# Antibody recognition of a putative restriction endonuclease domain-containing protein

The target is a putative restriction endonuclease domain-containing protein from Cyanobacteriota.

Target sequence: MGNTYTTGFPQHINMSFFLRLPWPEGEPHAYCSHESAEYLADLLGKRAAIRQAKPITLPNDSEPEPDIAIVQRLGREYREHHPYPENIFWLIEYANSSLEKDLERKSKIYAEAGILEYWVVNLKKLHLVVFREILDGEYATKLTLTAGTIQPLAFPDISIAVEQIINS

Starting antibody Fv, numbered sequentially along each chain: VH: EVQLVESGGGLVQPGGSLRLSCAASGFTADNSIAHWVRQAPGKGLEWVASIVLSTGTTYYADSVKGRFTISADTSKNTAYLQMNSLRAEDTAVYYCARTDLSDSGPVFEGFDYWGQGTLVTVSS VL: DIQMTQSPSSLSASVGDRVTITCRASQSINNYLAWYQQKPGKAPKLLIYSASTLQSGVPSRFSGSRSGTDFTLTISSLQPEDFATYYCQQNYLGYPWYTFGQGTKVEIK

The predicted pose of the binder on its target:
Amino acid sequence: MGNTYTTGFPQHINMSFFLRLPWPEGEPHAYCSHESAEYLADLLGKRAAIRQAKPITLPNDSEPEPDIAIVQRLGREYREHHPYPENIFWLIEYANSSLEKDLERKSKIYAEAGILEYWVVNLKKLHLVVFREILDGEYATKLTLTAGTIQPLAFPDISIAVEQIINS
Amino acid sequence: EVQLVESGGGLVQPGGSLRLSCAASGFTADNSIAHWVRQAPGKGLEWVASIVLSTGTTYYADSVKGRFTISADTSKNTAYLQMNSLRAEDTAVYYCARTDLSDSGPVFEGFDYWGQGTLVTVSS
Amino acid sequence: DIQMTQSPSSLSASVGDRVTITCRASQSINNYLAWYQQKPGKAPKLLIYSASTLQSGVPSRFSGSRSGTDFTLTISSLQPEDFATYYCQQNYLGYPWYTFGQGTKVEIK
Repeated sequence: MGNTYTTGFPQHINMSFFLRLPWPEGEPHAYCSHESAEYLADLLGKRAAIRQAKPITLPNDSEPEPDIAIVQRLGREYREHHPYPENIFWLIEYANSSLEKDLERKSKIYAEAGILEYWVVNLKKLHLVVFREILDGEYATKLTLTAGTIQPLAFPDISIAVEQIINS
Repeated sequence: EVQLVESGGGLVQPGGSLRLSCAASGFTADNSIAHWVRQAPGKGLEWVASIVLSTGTTYYADSVKGRFTISADTSKNTAYLQMNSLRAEDTAVYYCARTDLSDSGPVFEGFDYWGQGTLVTVSS
Repeated sequence: DIQMTQSPSSLSASVGDRVTITCRASQSINNYLAWYQQKPGKAPKLLIYSASTLQSGVPSRFSGSRSGTDFTLTISSLQPEDFATYYCQQNYLGYPWYTFGQGTKVEIK
């Protein structure tokens, strides 16, 4: 099943057709990551900056590019360096089932680096895995959520709809 | 002026129960975290419990889990600590404290308001 | 559990002295550390949060710094009103959410 776009939209066109214009094929990963970033930016406003597929710097000098990084709003300072763990409130990675185990194993790297909270979204199973509460270089808490709300540790007053993140 | 006033302390036997209250004025109740911190005589500070007033989410120190319950009534701008199954080691001055949450930053700004404390003595 | 170890447990100093108090975290807590002052019979008062940010109304003689998991509170020129016990607190929101150090009593000679 495929969808195609035409030029010259009437005003009443459902915006879902806009996603099928001559851009790449719908990529659930790219679409969901972008929609989640917009949702989070709206919720957090000026309290955080949202970075999509941009490098972070870990203590071992590796520079992974998580799908979403929610970081301190330091503006032009990020022209001088990527976010360090102390700048990062949480990270989000999107996966299908074949990548989920690899991203969950990555949790030890992020916990050892001091990244407060880490989320892994499985787009096929439609669930959110939350890693948080670092103890001795590991996340002491792992939650698996399919619905409802969750509050990130750094912003406990902000309720994030799980379904908005997993796009169910 | 921001004020936190604890009440409900007293003398209680081991195994007994007591309920502490923390009334706040000068605060927007929905935009804060309420904390209970205790200090045994001659000892240091020990965090006991916290509640996020906007969501009702609660957190407890391991030493009190299952025995203490933190709650709040935001319409009265008051937080509570229900203490059950009290033990001698629970003897302390109990302070309430608050962290005001900000639209411009994260939660990590410390406990910026404290009450005067209320003494709880658990003794036969 | 995340533990905070303060040193020294007490010290004596004269008015005008530079005083340094150290707090060590049992793991990385980034800069999520606060310092409190408590005078006898009173509630604690927040001095510093985020390791180095002065709370409003706190005199500039107080400063905080971080080196890895070691945190330092410095009083650059001790005043008579600085006689108190000082506590550090992690608020990293790890396990547990909050831990206080054991305290450091500062006595004025």

All structures and binding outcomes here are computed predictions, untested by experiment.

## Heavy-chain I33E+S102Y and light-chain L93F+G94S

The model says heavy-chain I33E+S102Y with light-chain L93F+G94S greatly weakens the interface. In the starting design, light-chain L93 rests against target L153, while the other three residues only graze the target. The mutant cannot be placed reliably, so its contacts offer no explanation.

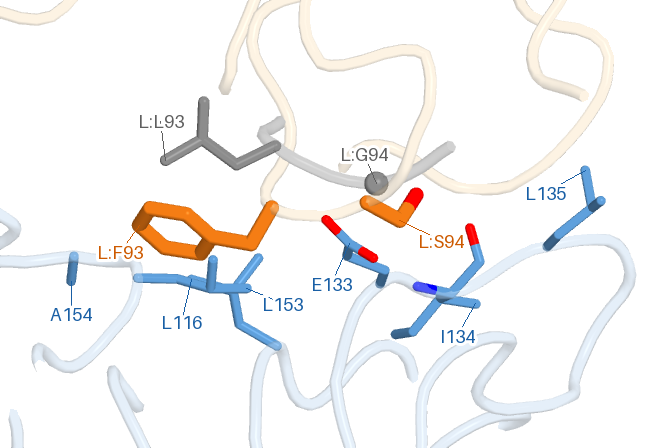
Light-chain L93F+G94S laid onto the earlier pose near target E133, I134 and L153, with old side chains gray, new ones orange and target residues blue. Throughout, dashed lines are the polar contacts of just the one model drawn; some don't hold up in repeat predictions, and the text doesn't count them.

## Heavy-chain S54T and light-chain L93F

Swapping in heavy-chain S54T and light-chain L93F is predicted to leave an about equally good binder. Threonine, like serine, just brushes target D157, and phenylalanine takes over leucine's contact with target L153. Each mutation preserves the chemical character of its position, which may explain the tolerance. The starting design remains the running best.

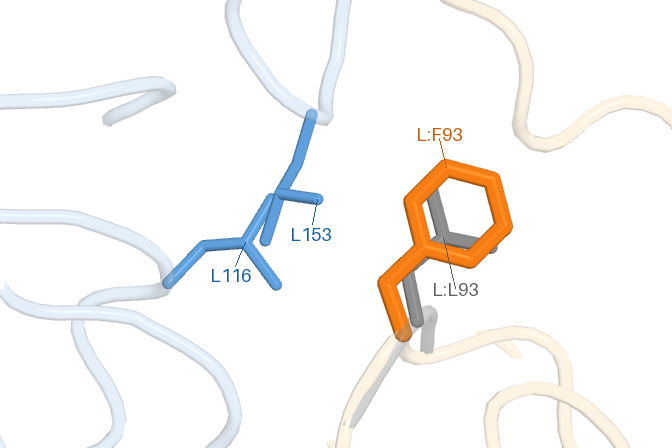
Light-chain L93F beside target L116 and L153.

## Light-chain N30L

For light-chain N30L, the predicted verdict is favorable. The asparagine in CDR-L1 lies against target E86 and hydrogen-bonds to the backbone of target G114. Leucine gives up that bond but touches both P85 and E86 of the target. Covering the nonpolar proline ring plausibly repays the loss, since a surface hydrogen bond must compete with water. This mutant becomes the running best.

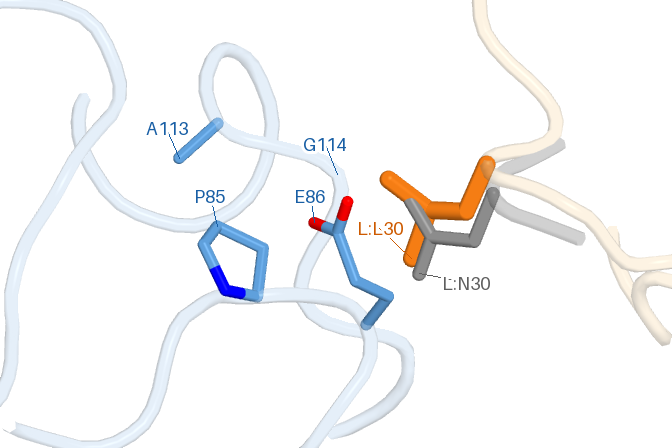
Light-chain N30L beside target P85, E86 and G114.

## Heavy-chain T55L+S104Q and light-chain N31H+G94Y

Should heavy-chain T55L+S104Q and light-chain N31H+G94Y be made, recognition is expected to deteriorate. The heavy-chain contacts change little. Light-chain H31 settles against target E86, and light-chain Y94 against target E133, I134 and L135. However, light-chain Q27 and Y95 lose hydrogen bonds to the target backbone at D136 and I134, respectively. The added bulk may gain its contacts at its neighbors' expense.

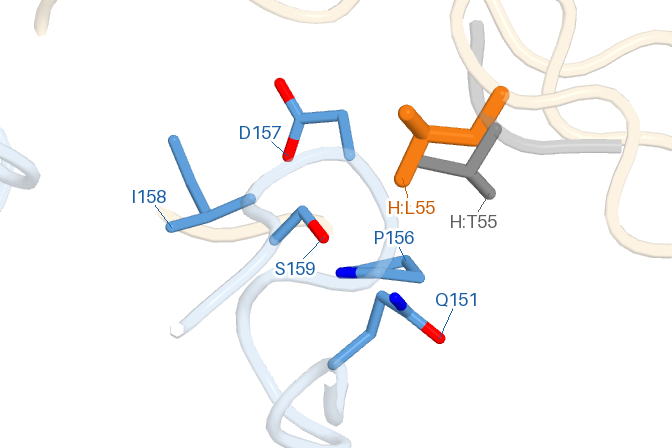
Heavy-chain T55L beside target Q151, P156 and D157.

## Heavy-chain P106L and light-chain L30G+L93F+G94H

With heavy-chain P106L and light-chain L30G+L93F+G94H, the result is a far looser predicted binder than the running best. Heavy-chain position 106 leaves target F89 and F155, and light-chain position 30 leaves target P85. The new light-chain F93 and H94 add contacts, but the backbone hydrogen bond from heavy-chain V107 to target A154 disappears, as do two light-chain bonds to the target backbone. These scattered losses probably outweigh the gains.

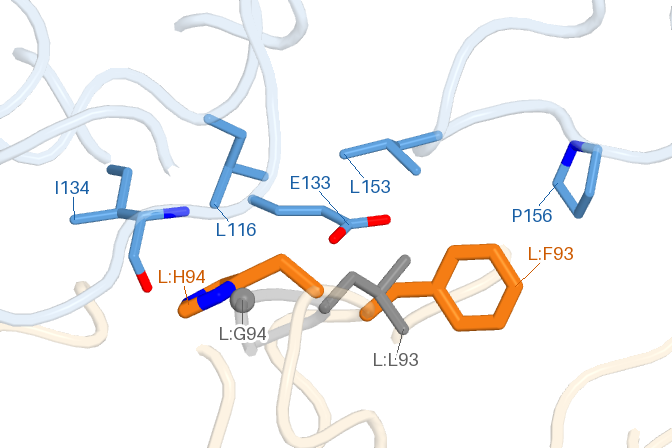
Light-chain L93F+G94H among target L116, I134, L153 and P156.

## Light-chain Y32D+G94D

The computed interface for light-chain Y32D+G94D is likely far worse than that of the running best. Beforehand, light-chain Y32 leans on target L116, and light-chain G94 skims target E133 and I134. No dependable pose emerges for the mutant, so a penalty for bringing negative charges near a leucine and a glutamate remains conjecture.

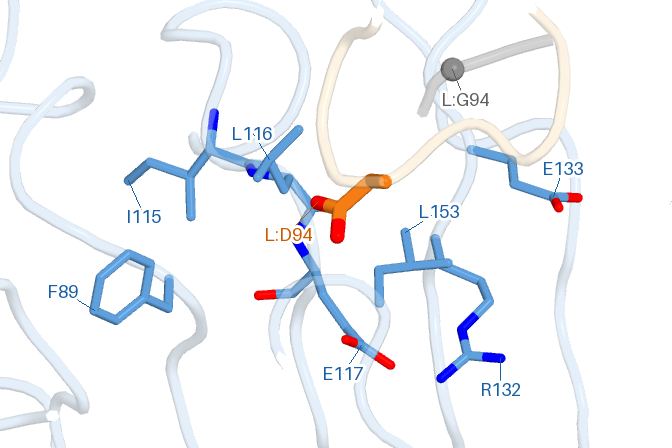
Light-chain G94D laid onto the earlier pose near target L116, E133 and L153.

## Heavy-chain S104D+V107L and light-chain Y92R+Y95H

According to the model, heavy-chain S104D+V107L with light-chain Y92R+Y95H weakens the interface severely. Heavy-chain position 107 loses its backbone pairing with target A154, and light-chain position 95 loses its pairing with target I134. Light-chain R92 keeps the hydrogen bond to target G114 but no longer lies against target I134. Both chains thus appear to lose anchoring points.

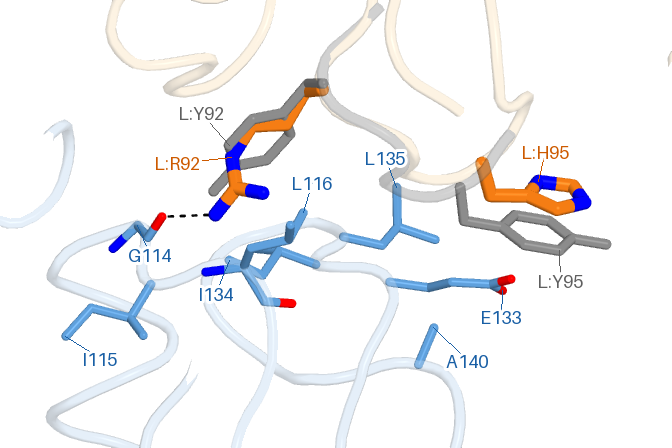
Light-chain Y92R+Y95H near target G114, L116, I134 and L135.

## Heavy-chain S54D+F108Y and light-chain L30I+G94V

Introducing heavy-chain S54D+F108Y and light-chain L30I+G94V is predicted to leave a much weaker binder. In the running best, heavy-chain F108 nestles among target F89, L116 and A154, and heavy-chain S54 is near target D157. A hydroxyl in that nonpolar patch, or one acid beside another, could be costly, but the mutant yields no trustworthy pose to support either idea.

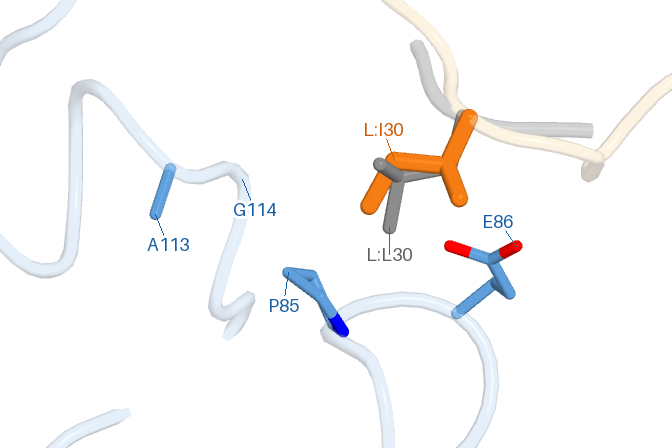
Light-chain L30I beside target P85, E86 and G114.

## Heavy-chain T57Y+D103S+S104Q+V107I

For heavy-chain T57Y+D103S+S104Q+V107I, the computed verdict is about neutral. The first three positions have little or no contact with the target before or after. Heavy-chain I107 retains valine's backbone bond to target A154 and its packing against target A154 and P156. Isoleucine shares valine's β-branching, which leucine lacks, and this may help preserve the backbone geometry. The running best still carries only light-chain N30L.

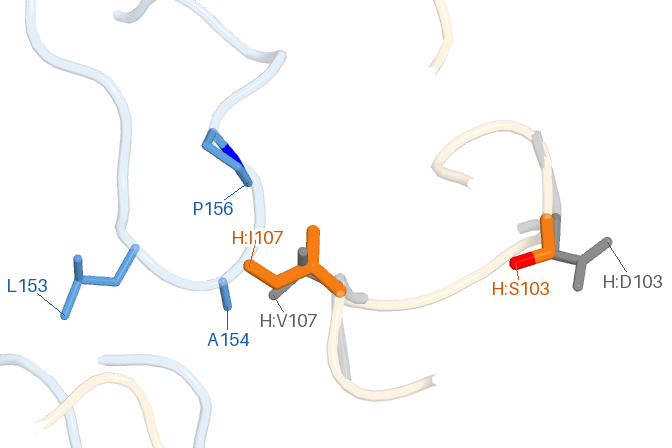
Heavy-chain D103S+V107I with target L153, A154 and P156.

## Heavy-chain S54R and light-chain Y92F

If heavy-chain S54R and light-chain Y92F are made, recognition is predicted to improve. Arginine reaches target D157, which serine scarcely meets, and offers a complementary charge. Phenylalanine loses tyrosine's hydrogen bond to target G114 but stays against target G114, L116 and I134. Heavy-chain T55 also gains a bond to the backbone of target P156. The two mutations cannot be credited separately, and both enter the running best.

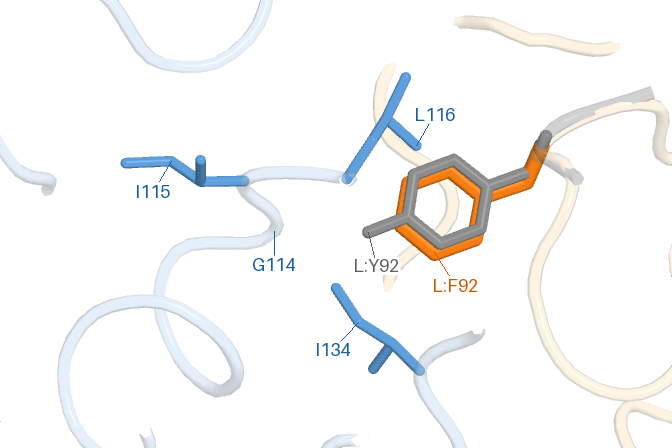
Light-chain Y92F beside target G114, L116 and I134.

## Heavy-chain L101D+F108M

The mutant bearing heavy-chain L101D+F108M is modelled as a far looser binder than the running best. It puts an acid where leucine meets target D157, and removes the ring that contacts target F89, L116 and A154. Charge repulsion and poorer packing are both plausible, although the mutant's placement is too uncertain to show either.

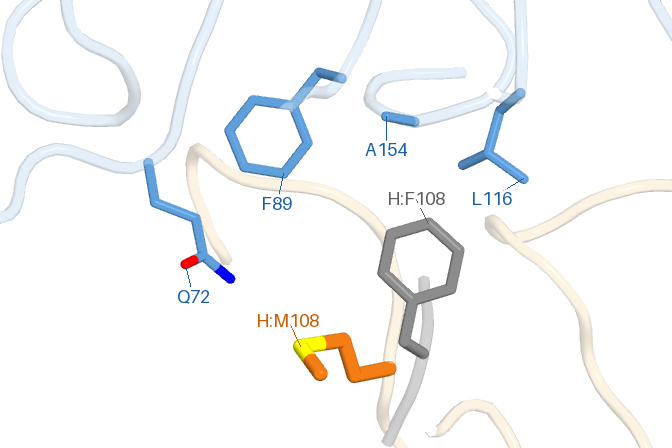
Heavy-chain F108M laid onto the earlier pose near target F89, L116 and A154.

## Heavy-chain Y59D and light-chain Y95N

The predicted interface for heavy-chain Y59D with light-chain Y95N is likely worse than that of the running best. Light-chain Y95 pairs with the backbone of target I134 and covers target L135 and A140, whereas asparagine makes only glancing contact. Heavy-chain position 59 loses its faint touch on target R132 and E133, and heavy-chain T57 loses a hydrogen bond to target Q151. Nothing appears to replace these interactions.

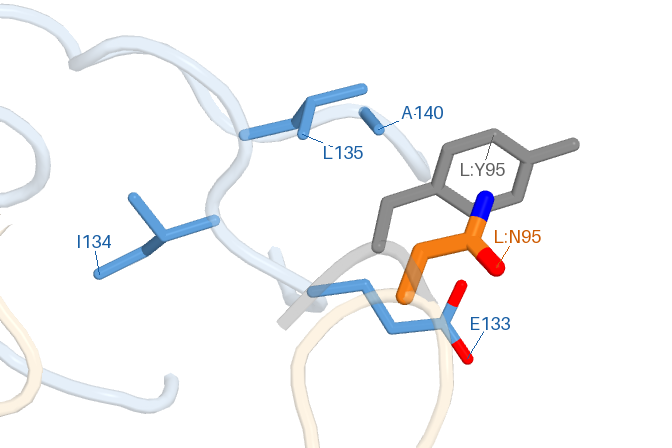
Light-chain Y95N near target I134, L135 and A140.

## Heavy-chain S102E+E109Q and light-chain Y95P+P96T

The model says heavy-chain S102E+E109Q with light-chain Y95P+P96T strengthens the interface. Light-chain position 95 again gives up target I134, L135 and A140, but proline finds new partners in target L153 and P156. Light-chain T96 hydrogen-bonds to target E133, where its predecessor had no lasting contact.

This reseating of CDR-L3 may outweigh the loss of two heavy-chain hydrogen bonds and of the contact between heavy-chain F108 and target F89. Neither mutated heavy-chain position steadily touches the target, though indirect effects are possible. All four mutations pass into the running best.

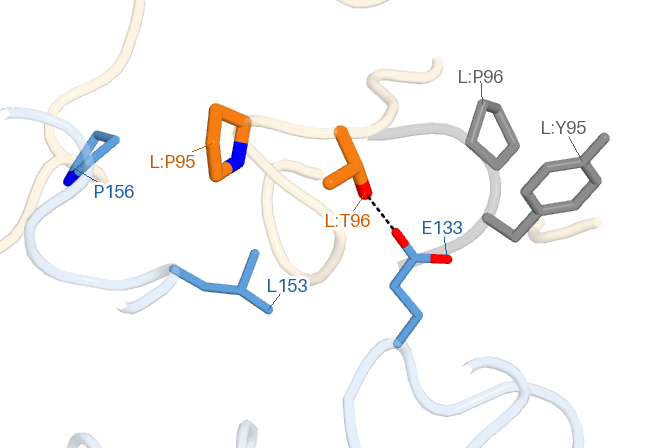
Light-chain Y95P+P96T near target E133, L153 and P156, with the old binder laid onto the new pose.

## Heavy-chain S104N and light-chain Q27Y

Swapping in heavy-chain S104N and light-chain Q27Y is expected to leave a much weaker binder. Light-chain Q27 hydrogen-bonds to the target backbone at I134 and D136, a role suited to an amide that can both donate and accept. Tyrosine merely rests on target D136, and light-chain T96 loses its bond to target E133. The mutant thus sheds three polar links, along with a marginal heavy-chain contact with target R47.

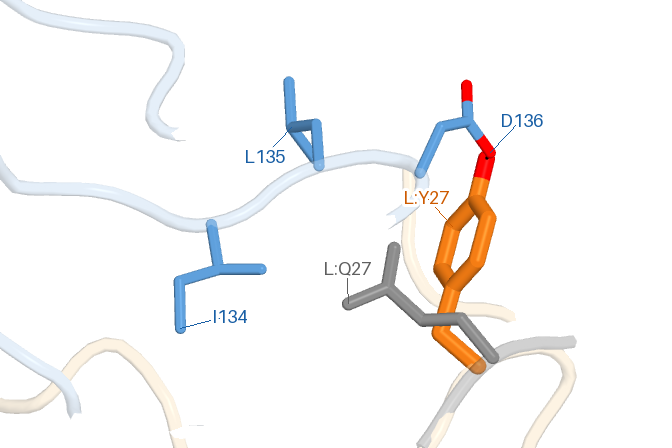
Light-chain Q27Y beside target I134, L135 and D136.

## Heavy-chain V107I and light-chain T96R

For heavy-chain V107I with light-chain T96R, the predicted verdict is unfavorable. Isoleucine again keeps the backbone bond to target A154. Arginine, despite its opposite charge, fails to engage target E133 as threonine does, and light-chain P95 shifts off target L153 and P156. The contacts suggest a disturbed CDR-L3, although neither mutation is tested alone.

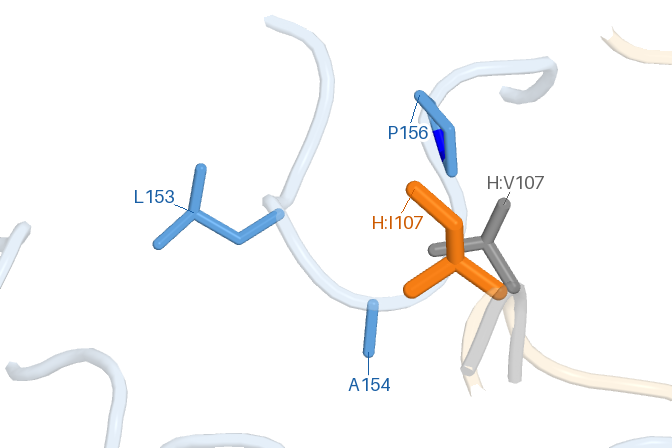
Heavy-chain V107I beside target L153, A154 and P156.

## Heavy-chain L101M and light-chain G94L

Should heavy-chain L101M and light-chain G94L be made, modelled recognition deteriorates. Methionine keeps the contact with target D157 and adds target P156, while the new leucine, like glycine, hardly reaches target L153. Other heavy-chain contacts are regained, so the contacts do not explain the decline. The loop may need glycine's backbone freedom.

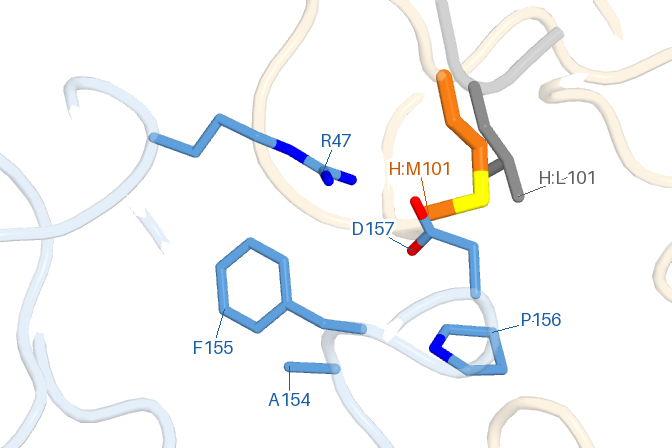
Heavy-chain L101M near target P156 and D157.

## Light-chain L93Y

With light-chain L93Y, the result is a far looser predicted binder than the running best. Tyrosine retains leucine's contact with target E133 and adds packing and a hydrogen bond at target I134. Meanwhile, light-chain T96 releases target E133, and light-chain Q27 loses its bond to target D136. Phenylalanine was tolerated here in the starting loop, so the cost may reflect the hydroxyl or the remodelled loop more than ring size alone.

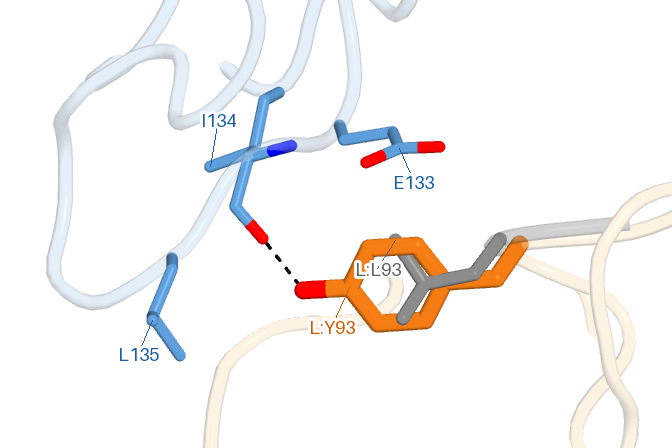
Light-chain L93Y beside target E133, I134 and L135.

## The final design and what the target wants

The best design overall combines heavy-chain S54R+S102E+E109Q with light-chain N30L+Y92F+Y95P+P96T. Its interface is confidently modelled and predicted to be far better than the starting one.

Final sequence: VH: EVQLVESGGGLVQPGGSLRLSCAASGFTADNSIAHWVRQAPGKGLEWVASIVLRTGTTYYADSVKGRFTISADTSKNTAYLQMNSLRAEDTAVYYCARTDLEDSGPVFQGFDYWGQGTLVTVSS VL: DIQMTQSPSSLSASVGDRVTITCRASQSILNYLAWYQQKPGKAPKLLIYSASTLQSGVPSRFSGSRSGTDFTLTISSLQPEDFATYYCQQNFLGPTWYTFGQGTKVEIK

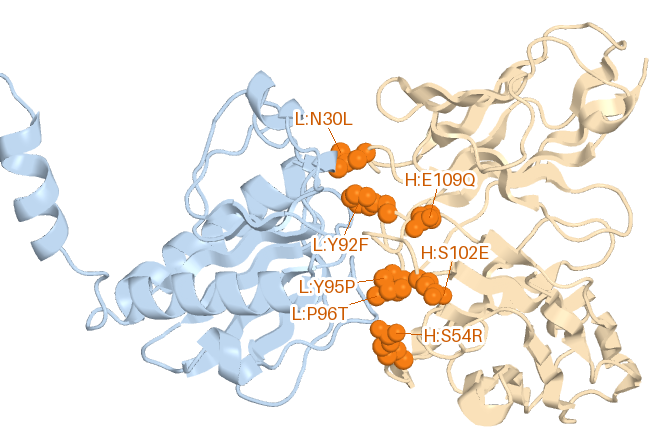
The final complex, with the target pale blue, the binder pale orange and side chains that differ from the start as orange spheres.

On the light chain, the predictions favor leucine at 30 against target P85 and E86, aromatic rings at 32 and 92 against target L116, and proline at 95 against target L153 and P156. They pair this largely nonpolar packing with neutral hydrogen-bonding groups: light-chain Q27 for the target backbone at I134 and D136, and light-chain T96 for target E133.

On the heavy chain, they favor arginine at 54, which forms a salt bridge with target D157 in the final model, with heavy-chain T55 and L101 against the same residue. Nonpolar heavy-chain V52, P106 and F108 cover target P156, F89 and L116, respectively. A β-branched residue at heavy-chain 107 appears to suit the backbone pairing with target A154.

The predictions disfavor acids near target D157 or L116 and replacements for light-chain G94, although this evidence comes only from combined mutations. They also disfavor bulky light-chain residues that gain contacts of their own while costing light-chain Q27 or T96 their hydrogen bonds.